# Designing a minibinder for ribosomal protein bS6

The target is small ribosomal subunit protein bS6.

Target sequence: MNRYETVFIMTPVLSAEQVAETVEKYRAVILKNGGKTIHEDAWGLKKLAYPIQKKSTGFYHLIEWEAEGTAVLPFETEFRRDERILRFLTTAMDKHHVAYAESRRDKSNRKAEPKAEAEVVVEAPAKAPASKEDGSKTEAKA

Starting binder: SGAERERRYAIYTRMELTLFARIQKLKERIAAAGSASPAERRLLRRLERGMEEGQRRAAELEAEPD

Modelled complex:
């Protein structure tokens, strides 16, 4: 059993229903090949920094999934033949990334990392009114 | 060469898509917290530059003739 993360971009010409159908196809391919979906992020329509196939936007989606390595080939084969997919990438998560992802879901096991402290946001409620230099529009004065 | 182009494409699409995912997760955490620290803002800009560079370079390779 290996943990994978697949990020893909769908063409912006899809309706919301077509986006949902596309994602469901890939969930089904995971299941058909003995895998399971662990987590998804539906980031929706996003602007592209550089056009892909003359499109300036695309629907971004992430699926974190688990399966035996034999599932990767059929999964990626479906992506390659799918005209709705502009780009995709499957990455195998190594043991450190898996442990980190699981430890983050278990708040009692949070580690002190030098990473983006957004992961520890719960303990620093911003105090936006105090950020006078940056929090400029905290509505206070106007 | 074709094989080298494919390896570079994999590097740049990995750079693009991995960084895109990281950017979105950071933005979501910042939004939930209500604000970003100066360090988080600097990190976000660095990630965005890398993601955009990866996207651009992958697109350049897609446009190259065989």
């Amino acid at each position: 059993m290996n943990r994978y993360e697949t990020v893909f971009i769908m063409t912006p010409v899809l309706s919301a229903e077509q986006v949902a159908e596309t994602v469901e196809k890939y969930r089904a391919v995971i299941l058909k090949n003995g895998g399971k979906t662990i987590h998804e992020d539906a980031w929706g329509l996003k602007k592209l920094a550089y056009p892909i196939q003359k499109k300036s936007t695309g629907f971004y989606h992430l699926i974190e999934w688990e399966a035996e390595g034999t599932a990767v080939l059929p999964f990626e084969t479906e992506f390659r033949r799918d005209e709705r997919i502009l780009r995709f990438l499957t990455t195998a998560m190594d043991k450190h990334h898996v442990a980190y992802a699981e430890s983050r879901r278990d708040k009692s096991n949070r580690k002190a990392e030098p990473k983006a402290e957004a992961e520890v946001v719960v303990e620093a409620p911003a105090k936006a009114p105090a950020s006078k230099e940056d929090g400029s529009k905290t509505e206070a004065k106007a | 060469s074709g094989a080298e182009r494919e390896r570079r494409y994999a590097i740049y699409t990995r750079m693009e898509l991995t960084l895109f995912a990281r950017i979105q997760k950071l933005k979501e955490r910042i939004a939930a917290a209500g604000s970003a620290s100066p360090a988080e803002r600097r990190l976000l800009r660095r990630l965005e530059r890398g993601m955009e560079e990866g996207q651009r370079r992958a697109a350049e390779l897609e446009a190259e003739p065989d």

Every structure and binding outcome here is a computational prediction, not a measurement.

## Step 1

What do E52H and Q55I do in the binder's second helix? By the model, the variant is far less likely to bind than the start. Both original residues touch target Ala49, and binder Gln55 hydrogen-bonds to target Tyr60 and the backbone of Ala49 and Tyr50. Isoleucine's side chain cannot make those bonds, but with two edits and no reliable pose, the cause is uncertain.

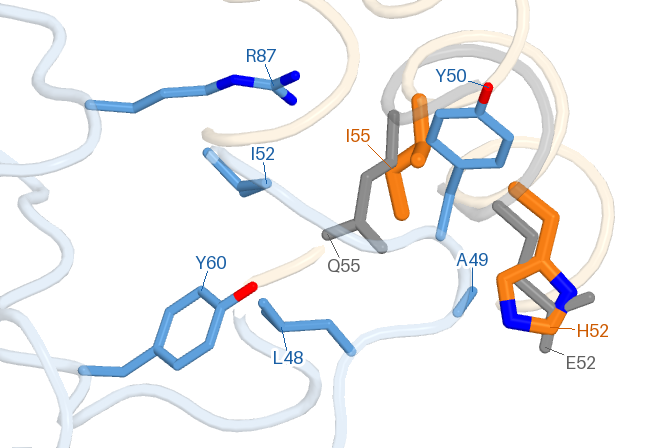
Q55I and E52H overlaid on the earlier pose, with old side chains gray, new ones orange, and target residues, including Ala49, Tyr50 and Tyr60, blue. In every panel, a dashed line is a polar contact in that particular model; the text counts only contacts that most of the models share.

## Step 2

How do F20Y and Q24V fare in the first helix? The modelled interaction gets much weaker. Both positions still meet target Trp43, but the ring leaves target Lys46, and binder Glu28 loses its hydrogen bond to Trp43. The added hydroxyl or the branched valine may upset the fit.

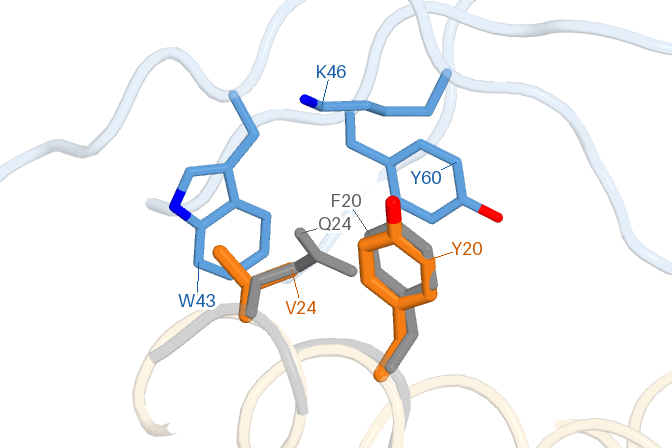
F20Y and Q24V beside target Trp43, Lys46 and Tyr60.

## Step 3

What about L17F alone? It scores far below the start. Binder Leu17 rests on target strand residues Val7, Ile9, Phe88 and Leu89. Phenylalanine also reaches target Tyr60 and Arg87, but the binder shifts and loses contacts elsewhere, suggesting that the ring is too bulky.

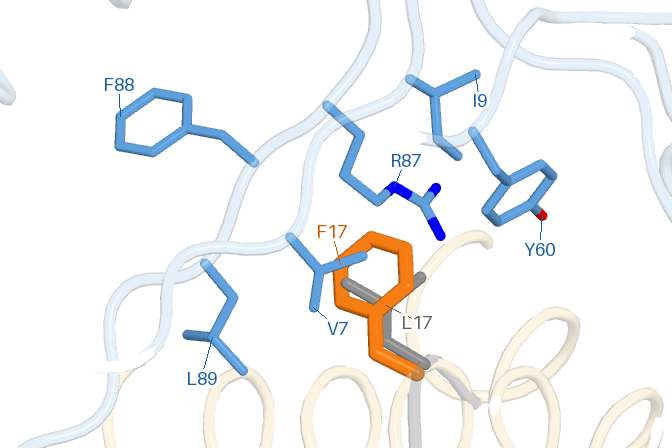
L17F among target Val7, Ile9, Phe88 and Leu89.

## Step 4

One turn along, what does A21V do? It is expected to enhance affinity, and becomes the running best. Valine keeps alanine's contact with target Trp43 and adds Val7, plausibly filling a small hydrophobic gap.

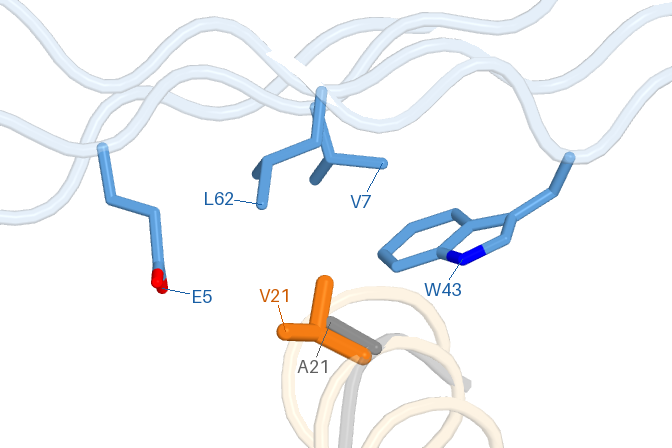
A21V near target Val7, Trp43 and Leu62.

## Step 5

How does V21H compare? The model makes binding far less likely than with valine. Histidine touches target Trp43 and Leu62 but leaves Val7, while binder Lys25 loses its salt bridge to target Glu5. A larger, polar ring seems ill suited here.

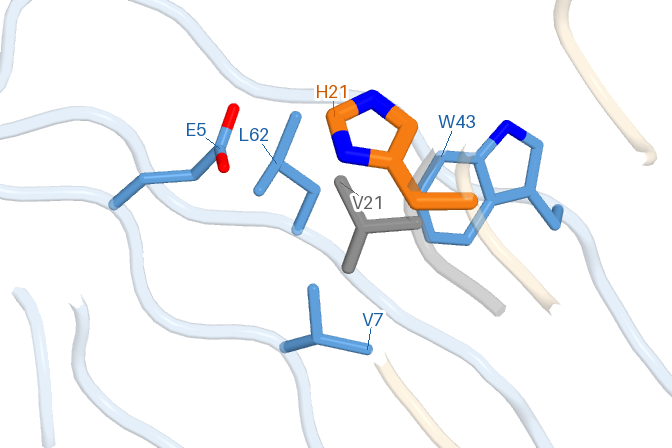
V21H near target Glu5, Val7, Trp43 and Leu62.

## Step 6

What happens when Q55E turns an amide into an acid? Predicted affinity falls sharply. The hydrogen bonds to the target's Ala49 and Tyr50 backbone disappear, leaving only packing against Ala49. Glutamate has glutamine's shape but is charged and lacks its hydrogen-bond donor, which may make its hold on this loop less dependable.

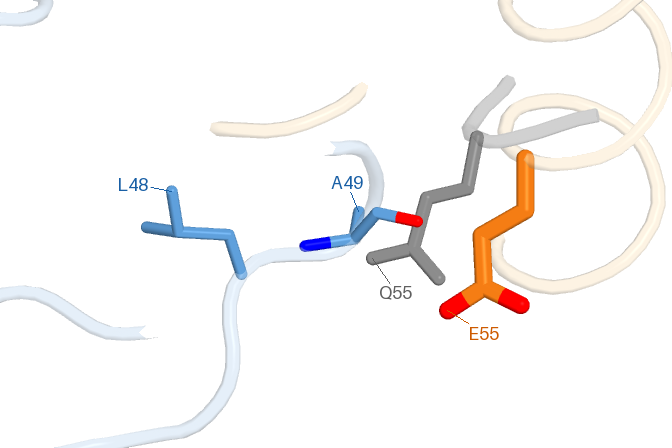
Q55E beside target Leu48 and Ala49.

## Step 7

Where do Y9W and Y12K, early in the first helix, place the design? It scores far below the running best. Binder Tyr9 hydrogen-bonds to target Arg87, whereas tryptophan finds no lasting partner. Binder Lys12 reaches target Tyr50, but the second helix loses contacts with Tyr50 and Arg87. Either edit could be responsible.

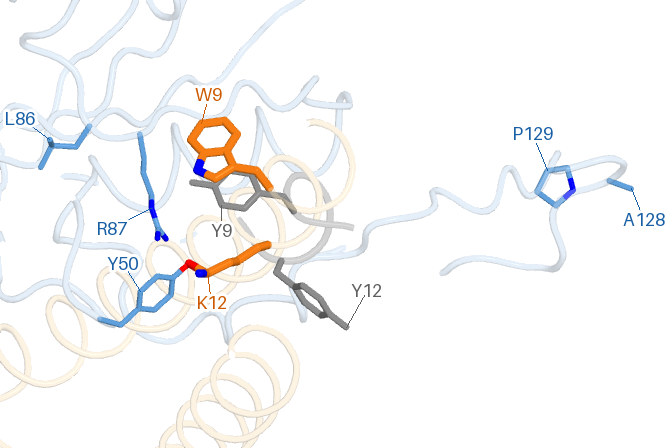
Y9W and Y12K with target Tyr50, Leu86 and Arg87.

## Step 8

What follows from K25R and R46N, one in each helix? The modelled interaction gets stronger, and both edits join Val21 in the running best. Binder Lys25 pairs with target Glu5; arginine instead pairs with Asp41 and lies against Trp43, perhaps helped by its broad, flat charged group. Binder Arg46 only grazes the target and Asn46 has no stable contact, so K25R is the likelier contributor, though it is not tested alone.

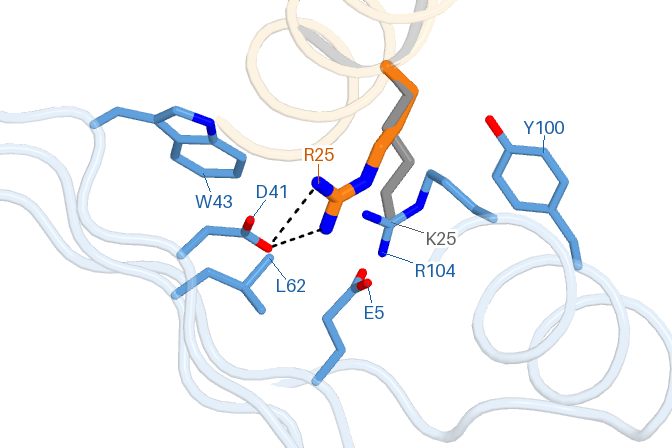
K25R with target Glu5, Asp41, Trp43 and Arg104.

## Step 9

How does the design respond to F20W and Q55H? They are expected to reduce affinity. Tryptophan keeps phenylalanine's target partners, Trp43, Lys46 and Tyr60. Histidine retains the backbone bond to target Tyr50 and adds a bond to Arg87, but loses those to Ala49 and Tyr60, possibly an unfavorable trade.

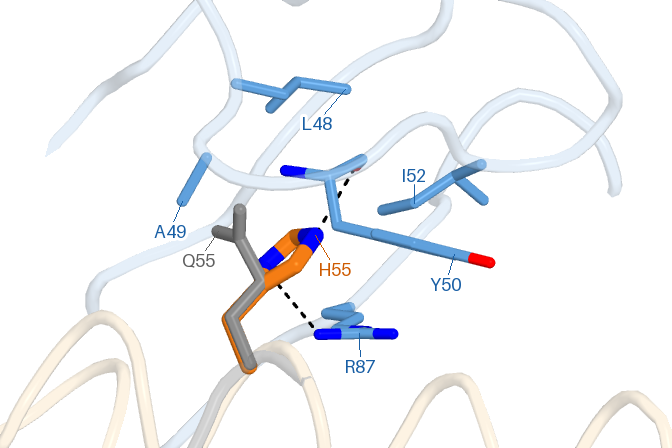
Q55H beside target Ala49, Tyr50, Ile52 and Arg87.

## Step 10

And F20M with Q55E? This pair scores far below the running best. Methionine keeps only target Tyr60, losing Trp43 and Lys46, and glutamate makes none of glutamine's hydrogen bonds. Both the missing aromatic face and the looser loop contact may matter.

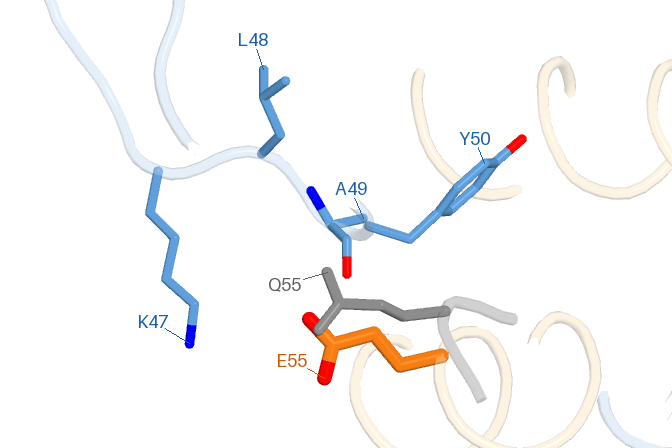
Q55E along target Lys47 to Tyr50.

## Step 11

What do R45D and Q55I bring to the second helix? Binding becomes far less likely, by the model. Binder position 45 has no lasting target contact either way. Isoleucine touches only target Ala49, without hydrogen bonds, which points toward position 55, although the charge reversal could also contribute.

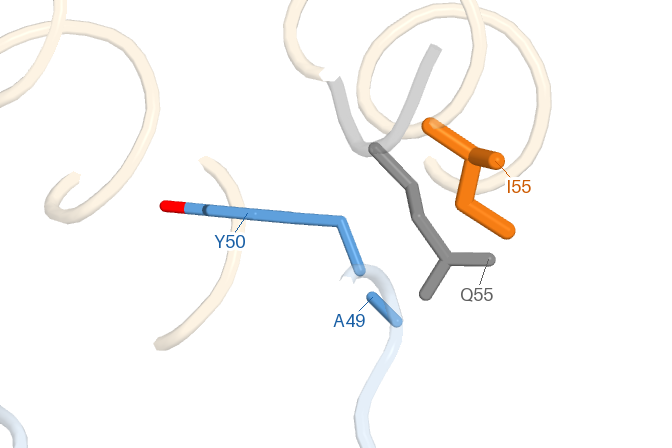
Q55I beside target Ala49 and Tyr50.

## Step 12

What if R25Y accompanies Q55E? The modelled interaction gets weaker. Tyrosine gives up the salt bridge to target Asp41 for a hydrogen bond to Glu5 and packing against Tyr100. Glutamate keeps one backbone bond, to target Ala49, which may help limit the loss.

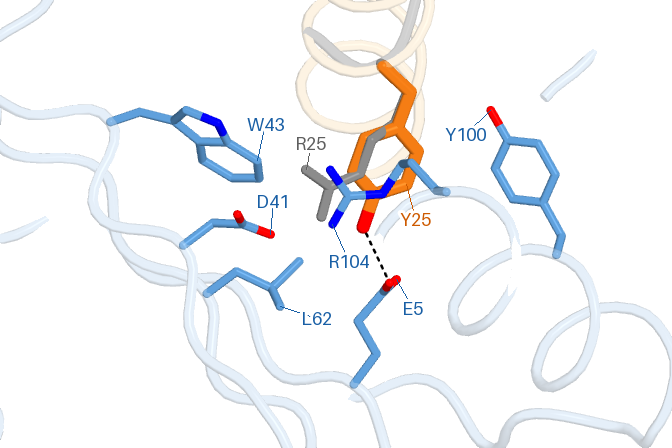
R25Y with target Glu5, Asp41, Trp43 and Tyr100.

## Step 13

How do I11Y in the first helix and M51E in the second fare? Together they score above the running best and are carried forward. Neither old residue engages the target steadily, whereas tyrosine lies against target Pro125 and glutamate against Ala49. Binder Arg29 also gains a salt bridge to target Glu117. A broader interface may explain the gain, but neither edit can be credited separately.

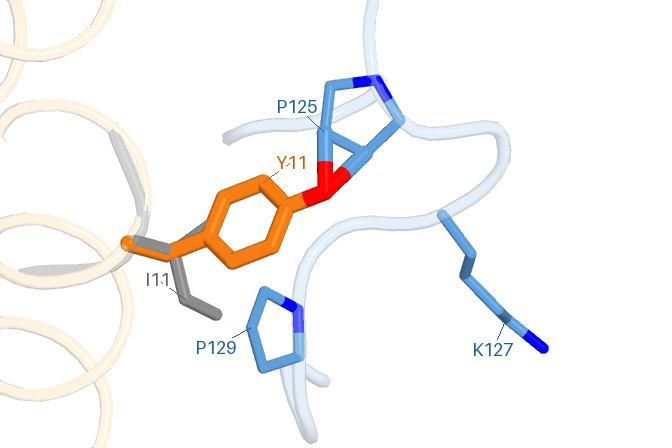
I11Y near target Pro125, Lys127 and Pro129.

## Step 14

What comes of R25F and R29V, late in the first helix? They are expected to reduce affinity greatly. The arginines pair with target Asp41 and Glu117, which hydrophobic side chains cannot do. That is a plausible cause, but the variant cannot be placed reliably on the target.

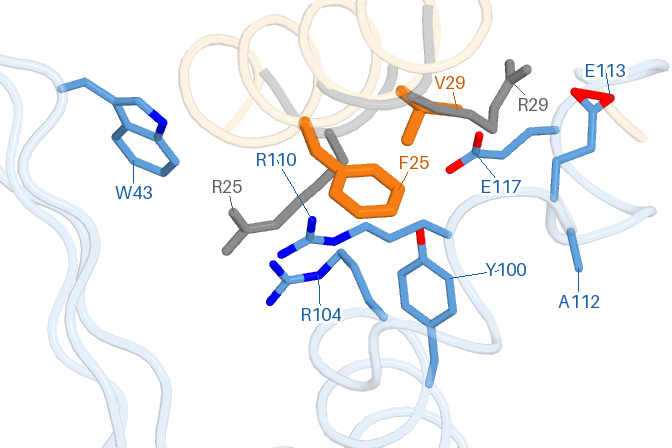
R25F and R29V overlaid on the earlier pose, near target Trp43, Arg104 and Glu117.

## Step 15

Where does Y9R with Q55E land? The modelled interaction gets much weaker. Binder position 9 only brushes the target before and after. Position 55 loses all its hydrogen bonds and its packing against target Leu48, Tyr50 and Ile52, again implicating that loop.

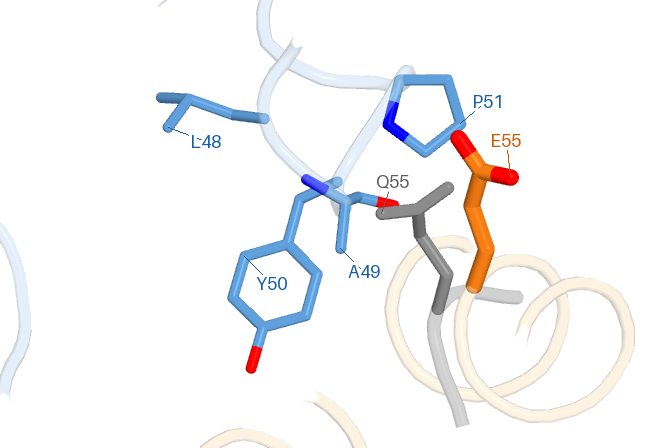
Q55E along target Leu48 to Pro51.

## Step 16

What is the effect of R29K and R57W? By the model, the design is less likely to bind. Lysine loses arginine's salt bridge to target Glu117, perhaps through shorter reach. Tryptophan gives a previously unengaged second-helix position a contact with target Pro129, but other packing against target Ala49 and Tyr50 is lost.

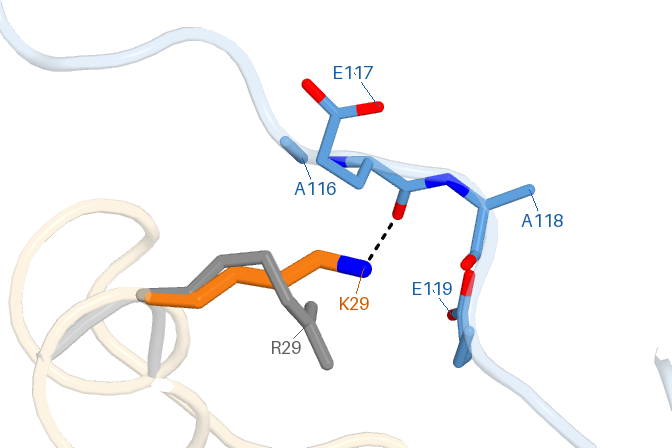
R29K near target Glu117 and Ala118.

## Step 17

How about E16S with Q55E? Predicted affinity is about unchanged, and the running best stays. Serine drops binder Glu16's salt bridge to target Arg87, while binder Glu55 here keeps the backbone bonds to both target Ala49 and Tyr50. Removing one negative charge may help accommodate another, but the contacts do not settle this.

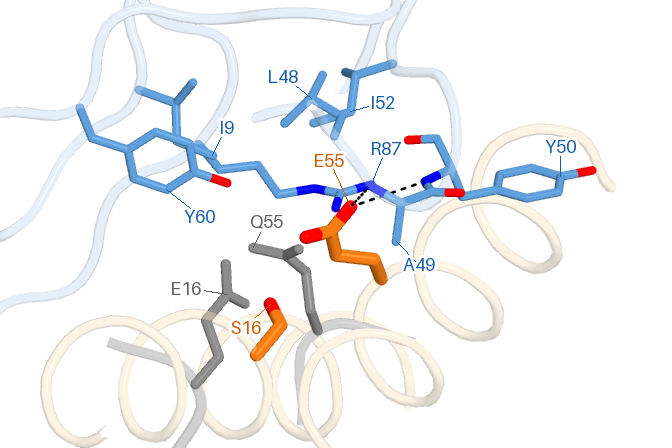
Q55E and E16S with target Ala49, Tyr50 and Arg87.

## Step 18

What does R8L do near the binder's amino terminus? It scores about level with the running best and is not kept. Arginine has no steady partner, and leucine's new contact with target loop residue Pro129 apparently adds little.

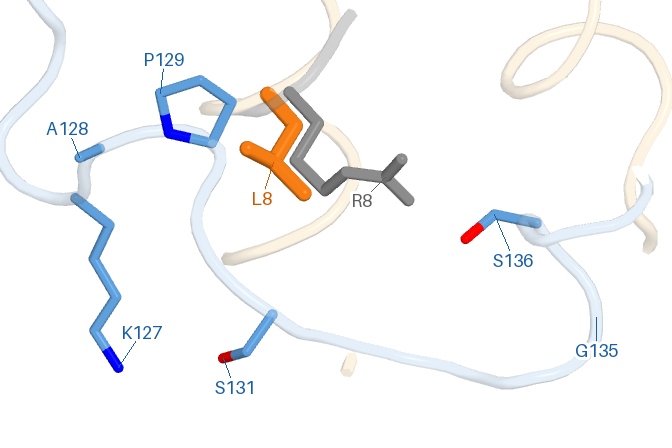
R8L near target Lys127, Ala128 and Pro129.

## What the target wants from a binder

The overall best is the design from step 13, carrying I11Y, A21V, K25R, R46N and M51E. It scores far above the start, and its interface is predicted with confidence.

Final binder: SGAERERRYAYYTRMELTLFVRIQRLKERIAAAGSASPAERRLLRNLERGEEEGQRRAAELEAEPD

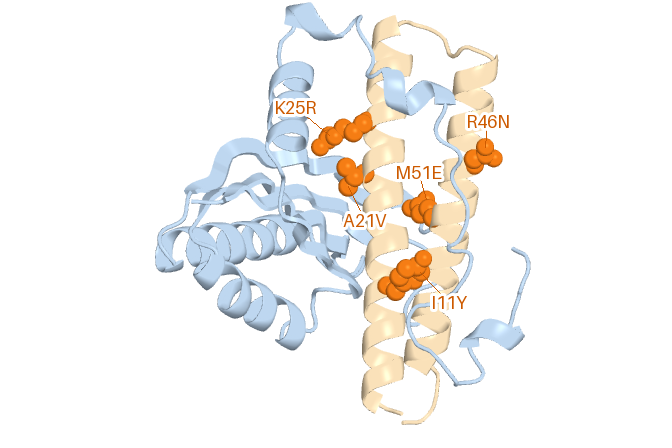
The final complex, with the target pale blue, the binder pale orange and side chains that differ from the start as orange spheres.

Against the target's strands, the predictions favor closely sized hydrophobic residues on the binder's first helix: Leu17, Phe20 and Val21. Single edits support leucine over phenylalanine at 17, and valine over alanine or histidine at 21. The case for Phe20, against target Trp43 and Tyr60, rests on paired edits.

On the second helix, they favor Gln55, hydrogen-bonded to the target's Ala49 and Tyr50 backbone. Variants that replace it and lose both bonds score far lower, those keeping one fall less, and the one keeping both holds level.

Around this core, paired edits support binder Arg25 and Arg29 facing target Asp41 and Glu117, and binder Tyr11 and Glu51 touching target loops. Binder Glu16 and Glu62 pair with target Arg87, though Glu16 is dispensable in one combination. The predictions argue against bulky rings at 17 or 21, making both 25 and 29 hydrophobic, and edits that cost position 55 its hydrogen bonds to the target's backbone.